Scientist: The target is a DUF1801 domain-containing protein from a Flavobacteriales bacterium: MLRTMPGTKPEGRPAVEAWITRVKPELQPIAYCIDALILEALPDVVCTVKWNVPFYGLRGQGWIVSVNAFNAHVKLLFFDGPKLTPTLPVGKGNNAIDYRSLEDVDEKQVKAWLKQAEKLPGWLKVEQGM

The starting nanobody, numbered sequentially along its chain, is: QVQLQESGGGLVQAGGSLRLSCAASGSIAGMSTMGWYRQAPGKLRELVAAILSRNVIYYADSVKGRFTISRDNAKNTVYLQMNSLKAEDTAVYYCNARRYEGDKLVKYWGQGTQVTVSS

Co-folded model of the target and the binder:
Amino acid sequence: MLRTMPGTKPEGRPAVEAWITRVKPELQPIAYCIDALILEALPDVVCTVKWNVPFYGLRGQGWIVSVNAFNAHVKLLFFDGPKLTPTLPVGKGNNAIDYRSLEDVDEKQVKAWLKQAEKLPGWLKVEQGM
Amino acid sequence: QVQLQESGGGLVQAGGSLRLSCAASGSIAGMSTMGWYRQAPGKLRELVAAILSRNVIYYADSVKGRFTISRDNAKNTVYLQMNSLKAEDTAVYYCNARRYEGDKLVKYWGQGTQVTVSS
Repeated sequence: MLRTMPGTKPEGRPAVEAWITRVKPELQPIAYCIDALILEALPDVVCTVKWNVPFYGLRGQGWIVSVNAFNAHVKLLFFDGPKLTPTLPVGKGNNAIDYRSLEDVDEKQVKAWLKQAEKLPGWLKVEQGM
Repeated sequence: QVQLQESGGGLVQAGGSLRLSCAASGSIAGMSTMGWYRQAPGKLRELVAAILSRNVIYYADSVKGRFTISRDNAKNTVYLQMNSLKAEDTAVYYCNARRYEGDKLVKYWGQGTQVTVSS
């Protein structure tokens, strides 16, 4: 059925980890940092790779954030971003933030946005089999 | 305010080892991310190793398996153990740390320590 690293194919946690290793080297520290912050702020979070980027959500709710890497930055996108305070600086309806270096990641602010978003519906519904 | 002071650099032959230390003038227990960067002449400064949230450790591909970052909160010191050194490791090494002072994220940099690896 599923065959990859310990006990499964690269869905969920292993898929996200593999995706991070494929990020450009200069951006990998940012991706690792954001992933760690999400796991710390949302201990029950589930994750997978959809449309070639990590998605993070909660079972019984929707997807909360996605992470993508571009040529010179990592984008953290909140699906309920317009409802968060303080207002996110970029993206459609102010739903995202772009990081160009590890030093720019405000960990307290990221965790604060995640804790707010945790209480919101998110996007779509995370399936039980996740 | 916290000040960071690197030490342990020097001249070493290829294949050798050095241990860099980054001593802080205050407690590092509140630091959220601590790391080592390096800059060779004519090159951009690059992240070599970092201790991230949840004690996740990052290493640049060029140093994996050879370098080890660690911290000792009791001594307010971050270390970089560098083994199997190569000429390509020649650079000034900088310590970096961040913490909150009130609501503001404050970044600290050391002044650097030179590492020179001879063939």

Colleague: Every structure and binding effect here is computed, and none is measured.

Scientist: What happens with tryptophan in place of Tyr100, in the binder's CDR3?

Colleague: It is predicted to bind worse. The tyrosine lies against the target's Asp106 and Lys108, hydrogen bonding to Asp106 and to the backbone of Glu107 and Lys108. The tryptophan variant cannot be placed reliably, so I can only infer that a larger ring without a hydroxyl suits this polar spot less well. The starting sequence remains the working design.

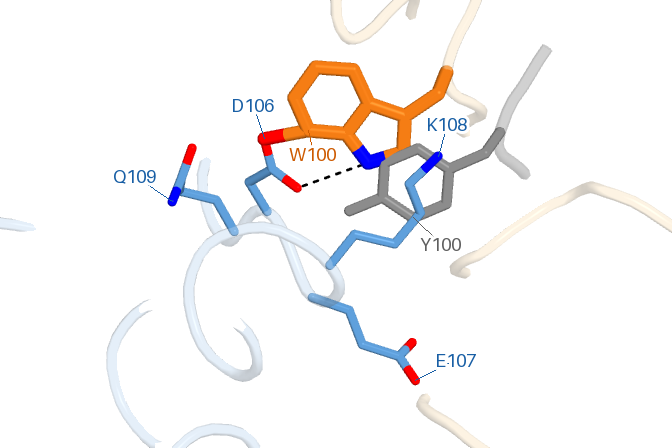
Tryptophan in place of Tyr100 near target Asp106, Glu107 and Lys108, with the old side chain gray, the new one orange and target residues blue. Only one of the repeated predictions is pictured each time, with dashes for its possible hydrogen bonds; only those that persist from model to model count as bonds in the text.

Scientist: And lysine in place of Arg98, in the same loop?

Colleague: Predicted binding is stronger. Arginine hydrogen bonds to the target backbone at Leu102, Glu103 and Val105 and forms a salt bridge with Glu107. Lysine keeps those backbone bonds and rests against Glu103, but loses the bridge. The binder's Ser32, Tyr37 and Lys107 also each lose a contact, so the contacts don't readily explain the gain. Lys98 joins the working design.

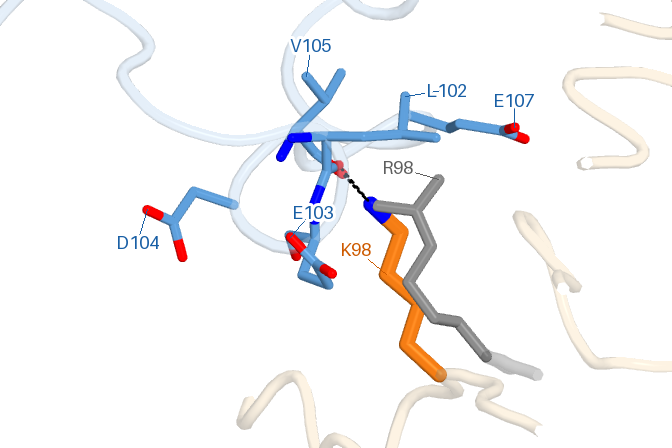
Lysine in place of Arg98, with target Leu102, Glu103, Val105 and Glu107.

Scientist: With that lysine present, how does phenylalanine in place of Tyr100 fare?

Colleague: Predicted binding is greatly reduced, and the complex has no dependable arrangement. Phenylalanine keeps the ring but lacks the hydroxyl, which suggests that tyrosine's hydrogen bonding near the target's Asp106 matters beyond simply covering the surface. Tyr100 stays.

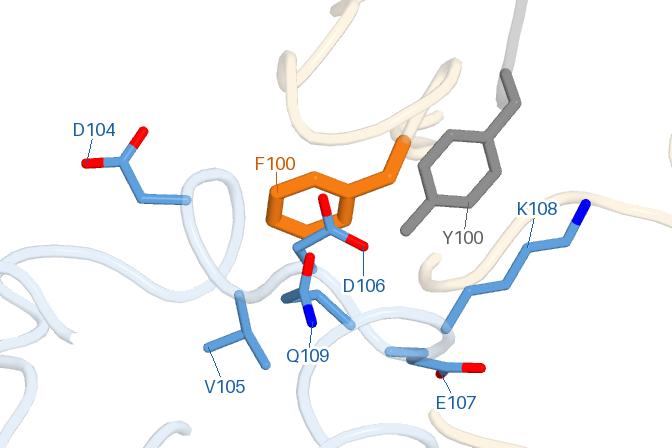
Phenylalanine in place of Tyr100, laid onto the earlier design's pose, near target Asp106, Glu107 and Lys108.

Scientist: What about leucine in place of Tyr100?

Colleague: That is predicted to bind much worse, also with an uncertain placement. Leucine offers neither a flat ring to lie along the target's Asp106 and Lys108 nor a polar tip. A purely hydrophobic group seems a poor partner for these charged residues, and we keep tyrosine.

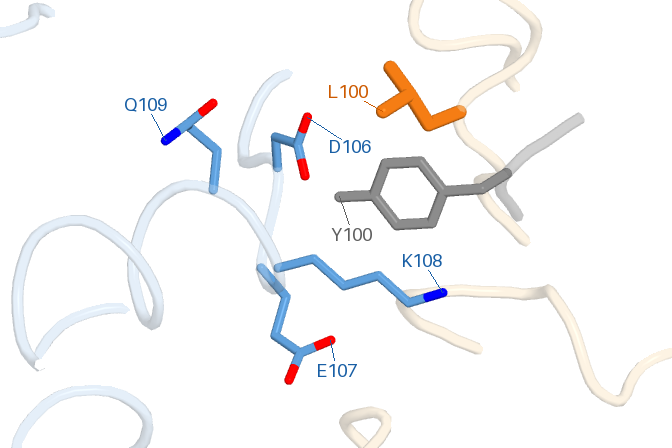
Leucine in place of Tyr100, beside target Asp106 and Lys108.

Scientist: Further along the binder's CDR3, what does valine in place of Leu105 do?

Colleague: It weakens predicted binding. Both side chains touch the target's Asp106, so no lost partner accounts for it. Valine is shorter and branches closer to the backbone, which might give a looser fit or alter the loop. Leucine is retained.

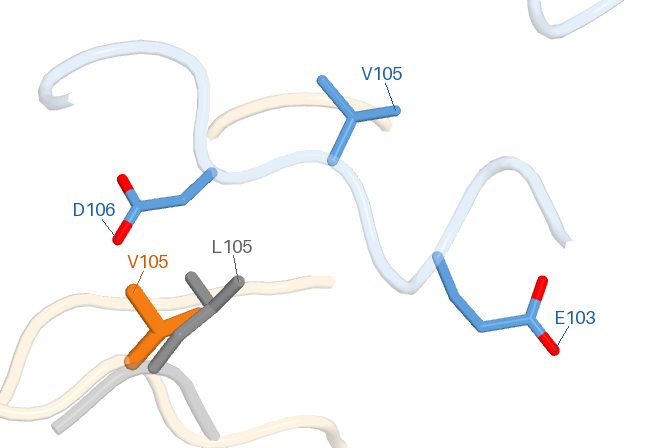
Valine in place of Leu105, with target Glu103, Val105 and Asp106.

Scientist: The next step is in the binder's CDR2: methionine in place of Tyr58.

Colleague: Predicted binding is much weaker. Tyr58 sits against Pro29 and Tyr32 on a target helix, and aromatic rings generally pair well with proline and with each other. The methionine variant's position is unresolved, but a flexible chain plausibly cannot replace that broad, rigid face. The working design keeps Tyr58.

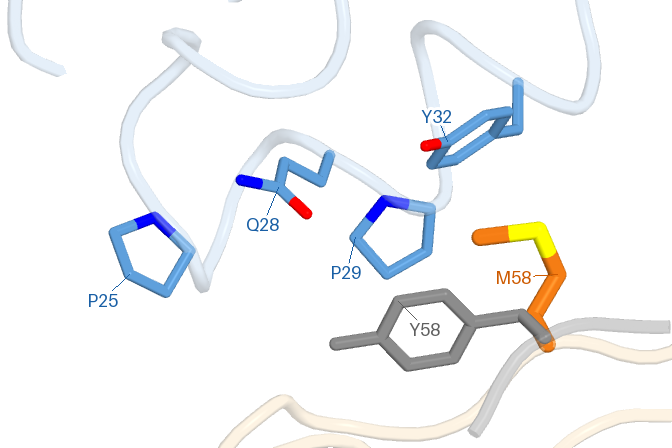
Methionine in place of Tyr58, near target Pro29 and Tyr32.

Scientist: How about tryptophan in place of Leu52, also in CDR2?

Colleague: The variant is predicted to bind far worse. Leucine nestles among the target's Tyr32, Cys33 and Leu102, a hydrophobic patch spanning two helices. With tryptophan, no trustworthy binding arrangement emerges. My inference is that the double ring is too large for the space, so Leu52 stays.

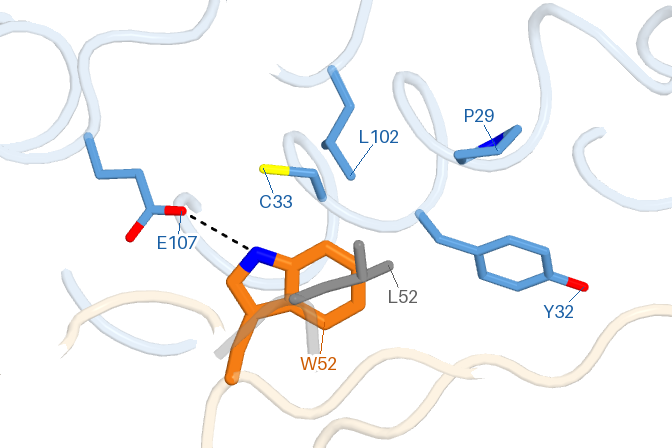
Tryptophan in place of Leu52, among target Tyr32, Cys33 and Leu102.

Scientist: And next door, alanine in place of Ser53?

Colleague: Predicted binding is improved. In the working design, serine hydrogen bonds to the target's Glu40. Alanine gives that up and instead touches the target's Ala36 and Leu37. A methyl group probably suits those nonpolar neighbors, while a surface hydrogen bond may be worth little because water competes for it. Ala53 is carried forward alongside Lys98.

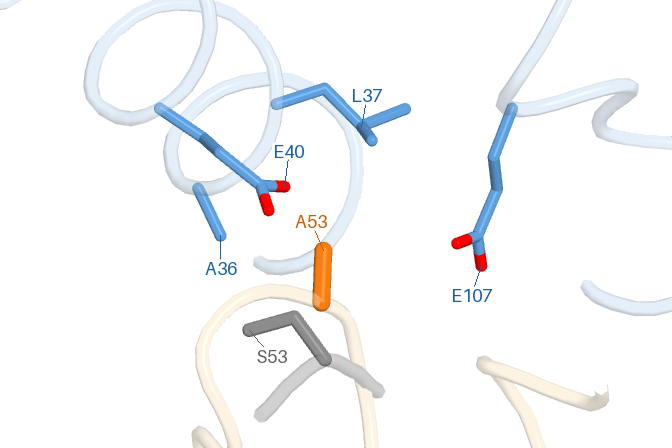
Alanine in place of Ser53, with target Ala36, Leu37 and Glu40.

Scientist: In the binder's CDR1, what comes of arginine in place of Thr33?

Colleague: A large drop in predicted binding. Threonine touches the target's Leu102 and hydrogen bonds to Glu107. Arginine touches both, forms a salt bridge with Glu107 and bonds to the backbone of Leu102 and Val105. Meanwhile, the binder's Ala53 loses target Ala36, and its Arg54 loses target Leu39. The long side chain may gain its own contacts by disturbing its neighbors' fit. We keep threonine.

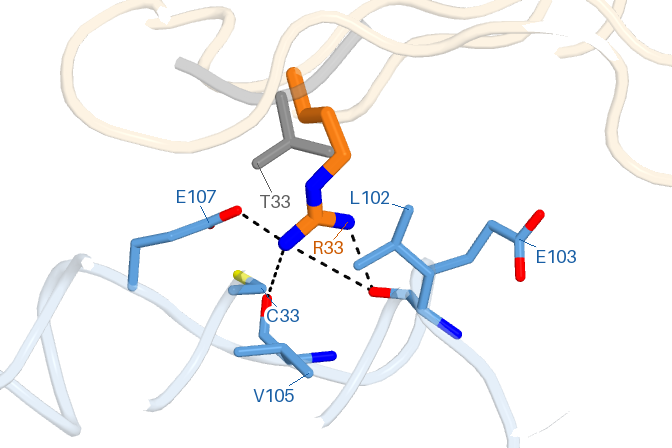
Arginine in place of Thr33, with target Leu102, Val105 and Glu107.

Scientist: Back in CDR2, what about phenylalanine in place of Leu52?

Colleague: It is predicted to bind much worse. The ring keeps leucine's three target partners and adds Pro29, while the binder's Val56 reaches target Ala36. However, the binder's Arg54 loses Ala36, and its Tyr100 loses the bonds to the target backbone at Glu107 and Lys108. As with tryptophan, extra bulk seems to unsettle the interface. Leucine remains.

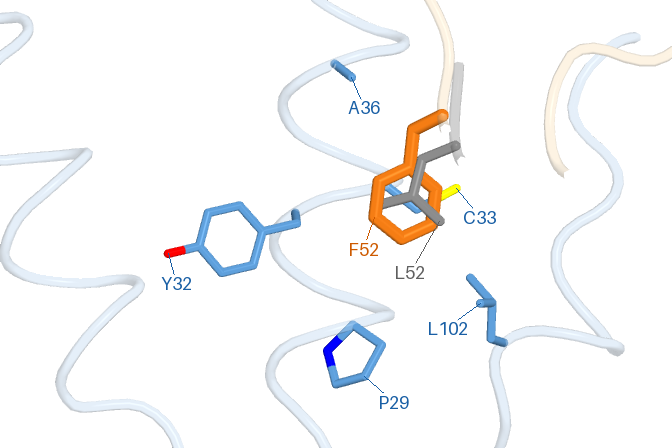
Phenylalanine in place of Leu52, with target Pro29, Tyr32, Cys33 and Leu102.

Scientist: What does glutamate in place of the binder's Tyr100 give?

Colleague: Weaker predicted binding. Tyrosine's hydrogen bonds and close contacts disappear, and the new negative charge sits near the target's negative Asp106. Repulsion may contribute, but the uncharged replacements also lose ground, so the common cause is probably the missing combination of ring and hydroxyl. The working design is unchanged.

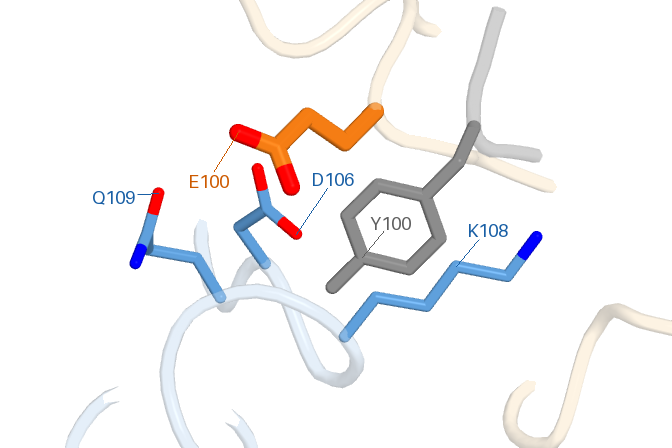
Glutamate in place of Tyr100, with the old binder laid onto the new pose, near target Asp106, Lys108 and Gln109.

Scientist: How does methionine in place of the binder's Ala53 compare?

Colleague: Predicted binding is reduced. Methionine still touches the target's Ala36 and Leu37 and extends to Glu40. That added contact sets a greasy, flexible chain beside a charged group, which may cost more than it returns. Alanine stays.

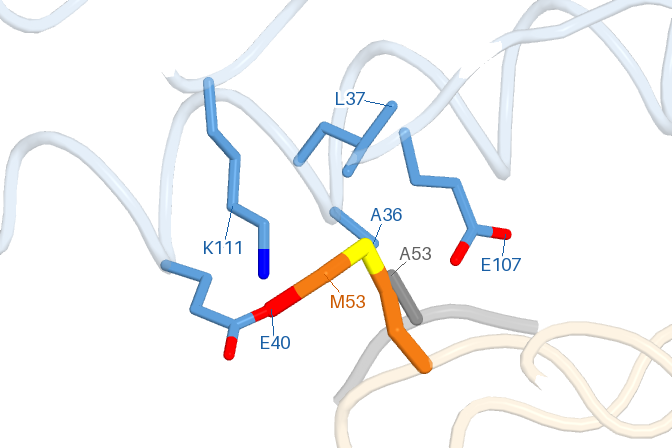
Methionine in place of Ala53, beside target Ala36, Leu37 and Glu40.

Scientist: And phenylalanine in place of Ala53?

Colleague: This too is predicted to bind worse. It touches the same three target residues as methionine. The binder's Arg54 gains a salt bridge to target Glu40, and its Lys98 gains one to target Glu107, but Arg54 comes away from Ala36 and Leu39 on the target helix. Both larger replacements point to a preference for something small here, and we keep Ala53.

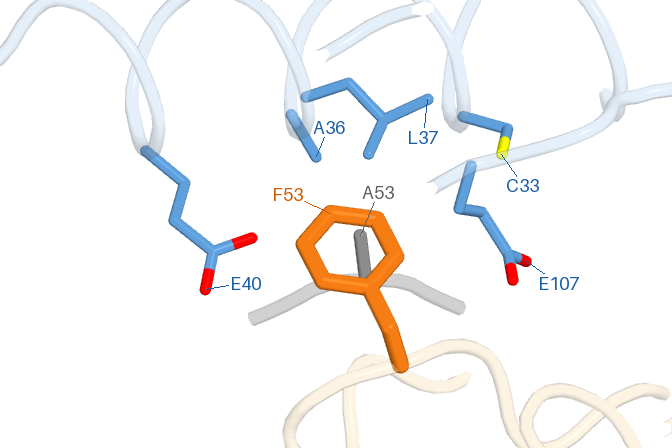
Phenylalanine in place of Ala53, with target Ala36, Leu37 and Glu40.

Scientist: What happens in the binder's CDR1 with glutamate in place of Ser32?

Colleague: Predicted binding is much stronger. In the current working design, serine hydrogen bonds to the target's Glu107. Glutamate lies against that residue and bonds to the backbone of Glu107 and Lys108, and the binder's Thr33 adds a bond from its own backbone to Glu107. In exchange, the binder's Tyr100 loses its bonds to that same stretch of backbone, and Lys98 loses its bond to target Leu102.

Scientist: Isn't the new charge close to the target's acids?

Colleague: Yes, to both Asp106 and Glu107. But backbone NH groups at the start of a helix are good partners for a carboxylate, and I infer that this pairing outweighs the repulsion. Glu32 enters the working design.

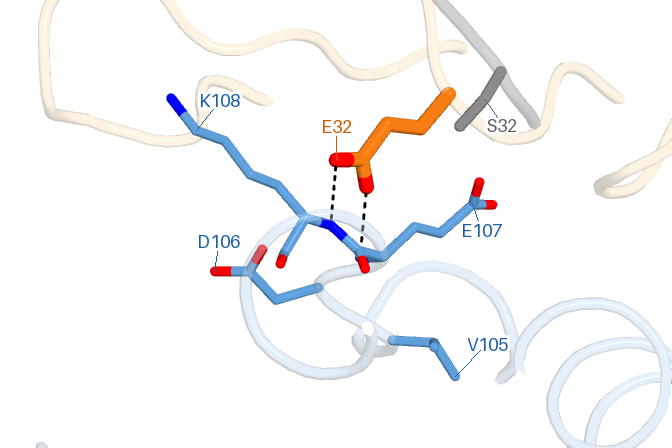
Glutamate in place of Ser32, with target Asp106, Glu107 and Lys108.

Scientist: With Glu32 present, how does phenylalanine in place of Leu52 fare?

Colleague: Once more, it is predicted to bind far worse. The ring adds target Pro29 to leucine's contacts. The binder's Ala53 gains target Glu40 and its Val56 gains target Ala36, while Arg54 again loses Ala36. The same result in two backgrounds supports a size limit at this position, so the mutation is dropped.

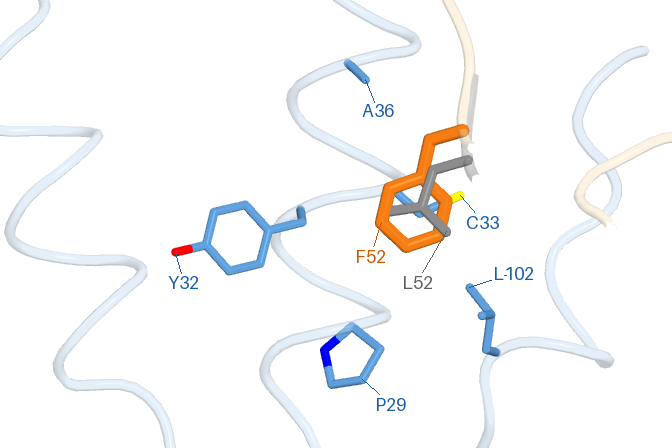
Phenylalanine in place of Leu52, among target Pro29, Tyr32, Cys33, Ala36 and Leu102.

Scientist: What about asparagine in place of Lys98, in the binder's CDR3?

Colleague: Predicted binding falls sharply. Lysine lies along the target's Glu103 and hydrogen bonds to the backbone of Val105, whereas the asparagine variant has no reliable placement. Being short and neutral, asparagine probably lacks the reach and charge that lysine and arginine both bring to this acidic region. Lys98 stays.

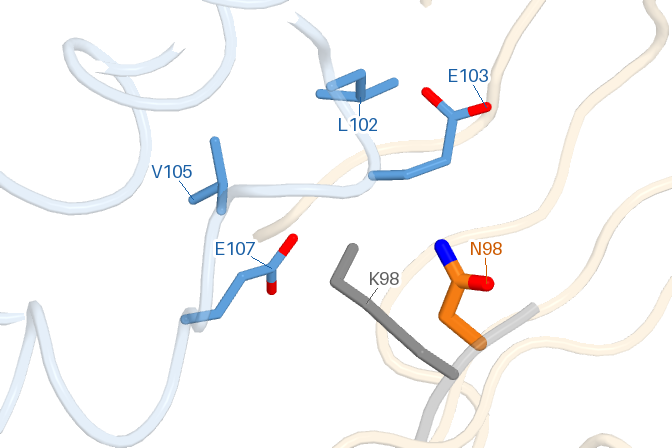
Asparagine in place of Lys98, near target Glu103, Val105 and Glu107.

Scientist: And arginine in place of Thr33, now beside the binder's Glu32?

Colleague: Predicted binding is again much weaker. Arginine touches the target's Glu107 and forms a salt bridge with it, but threonine's hydrogen bonds to that residue and its contact with target Leu102 are gone. The binder's Lys98 also loses touch with target Glu103. A compact side chain appears to fit better, so threonine is kept.

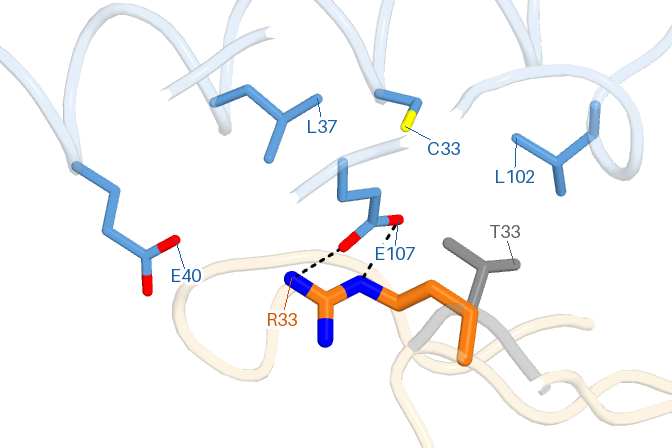
Arginine in place of Thr33, with target Leu102 and Glu107.

Scientist: Which design comes out best overall?

Colleague: The one carrying Glu32, Ala53 and Lys98. It is predicted to bind far better than the start, with a confidently modelled interface: QVQLQESGGGLVQAGGSLRLSCAASGSIAGMETMGWYRQAPGKLRELVAAILARNVIYYADSVKGRFTISRDNAKNTVYLQMNSLKAEDTAVYYCNAKRYEGDKLVKYWGQGTQVTVSS

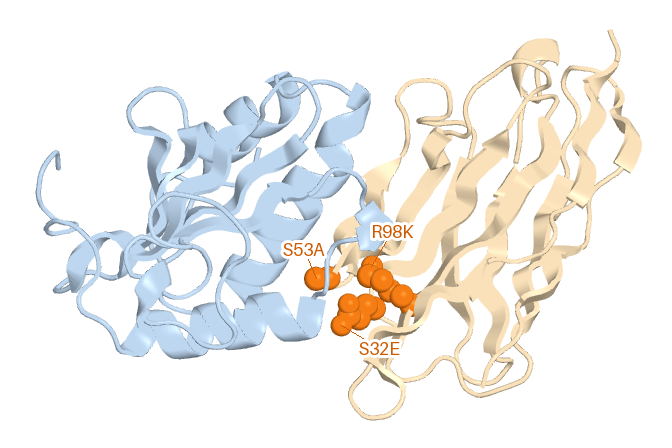
The whole final complex, with the target pale blue, the binder pale orange and the side chains that differ from the start as orange spheres.

Scientist: So what does this target want from a binder?

Colleague: Along the target helix from Pro29 to Glu40, the predictions favor closely fitted hydrophobic side chains: the binder's aromatic Tyr58, medium-sized Leu52 and tiny Ala53. The binder's Arg54 and framework Leu47 also touch this helix, though neither is varied here.

Along the target's stretch from Leu102 to Lys108, they favor well-placed polar groups, especially ones that reach its backbone. On the binder, that means glutamate at 32, a compact threonine at 33, lysine at 98 and tyrosine's ring and hydroxyl at 100, with leucine preferred over valine at 105. The binder's untested Tyr37, Lys107 and Trp109 gather around target Glu103.

The predictions argue against extra bulk at binder positions 33, 52 and 53, a short neutral residue at 98, and giving up tyrosine at 58 or 100. They also caution against choosing by charge alone, since added salt bridges accompany several losses in predicted binding, while the largest gain puts an acid beside acids.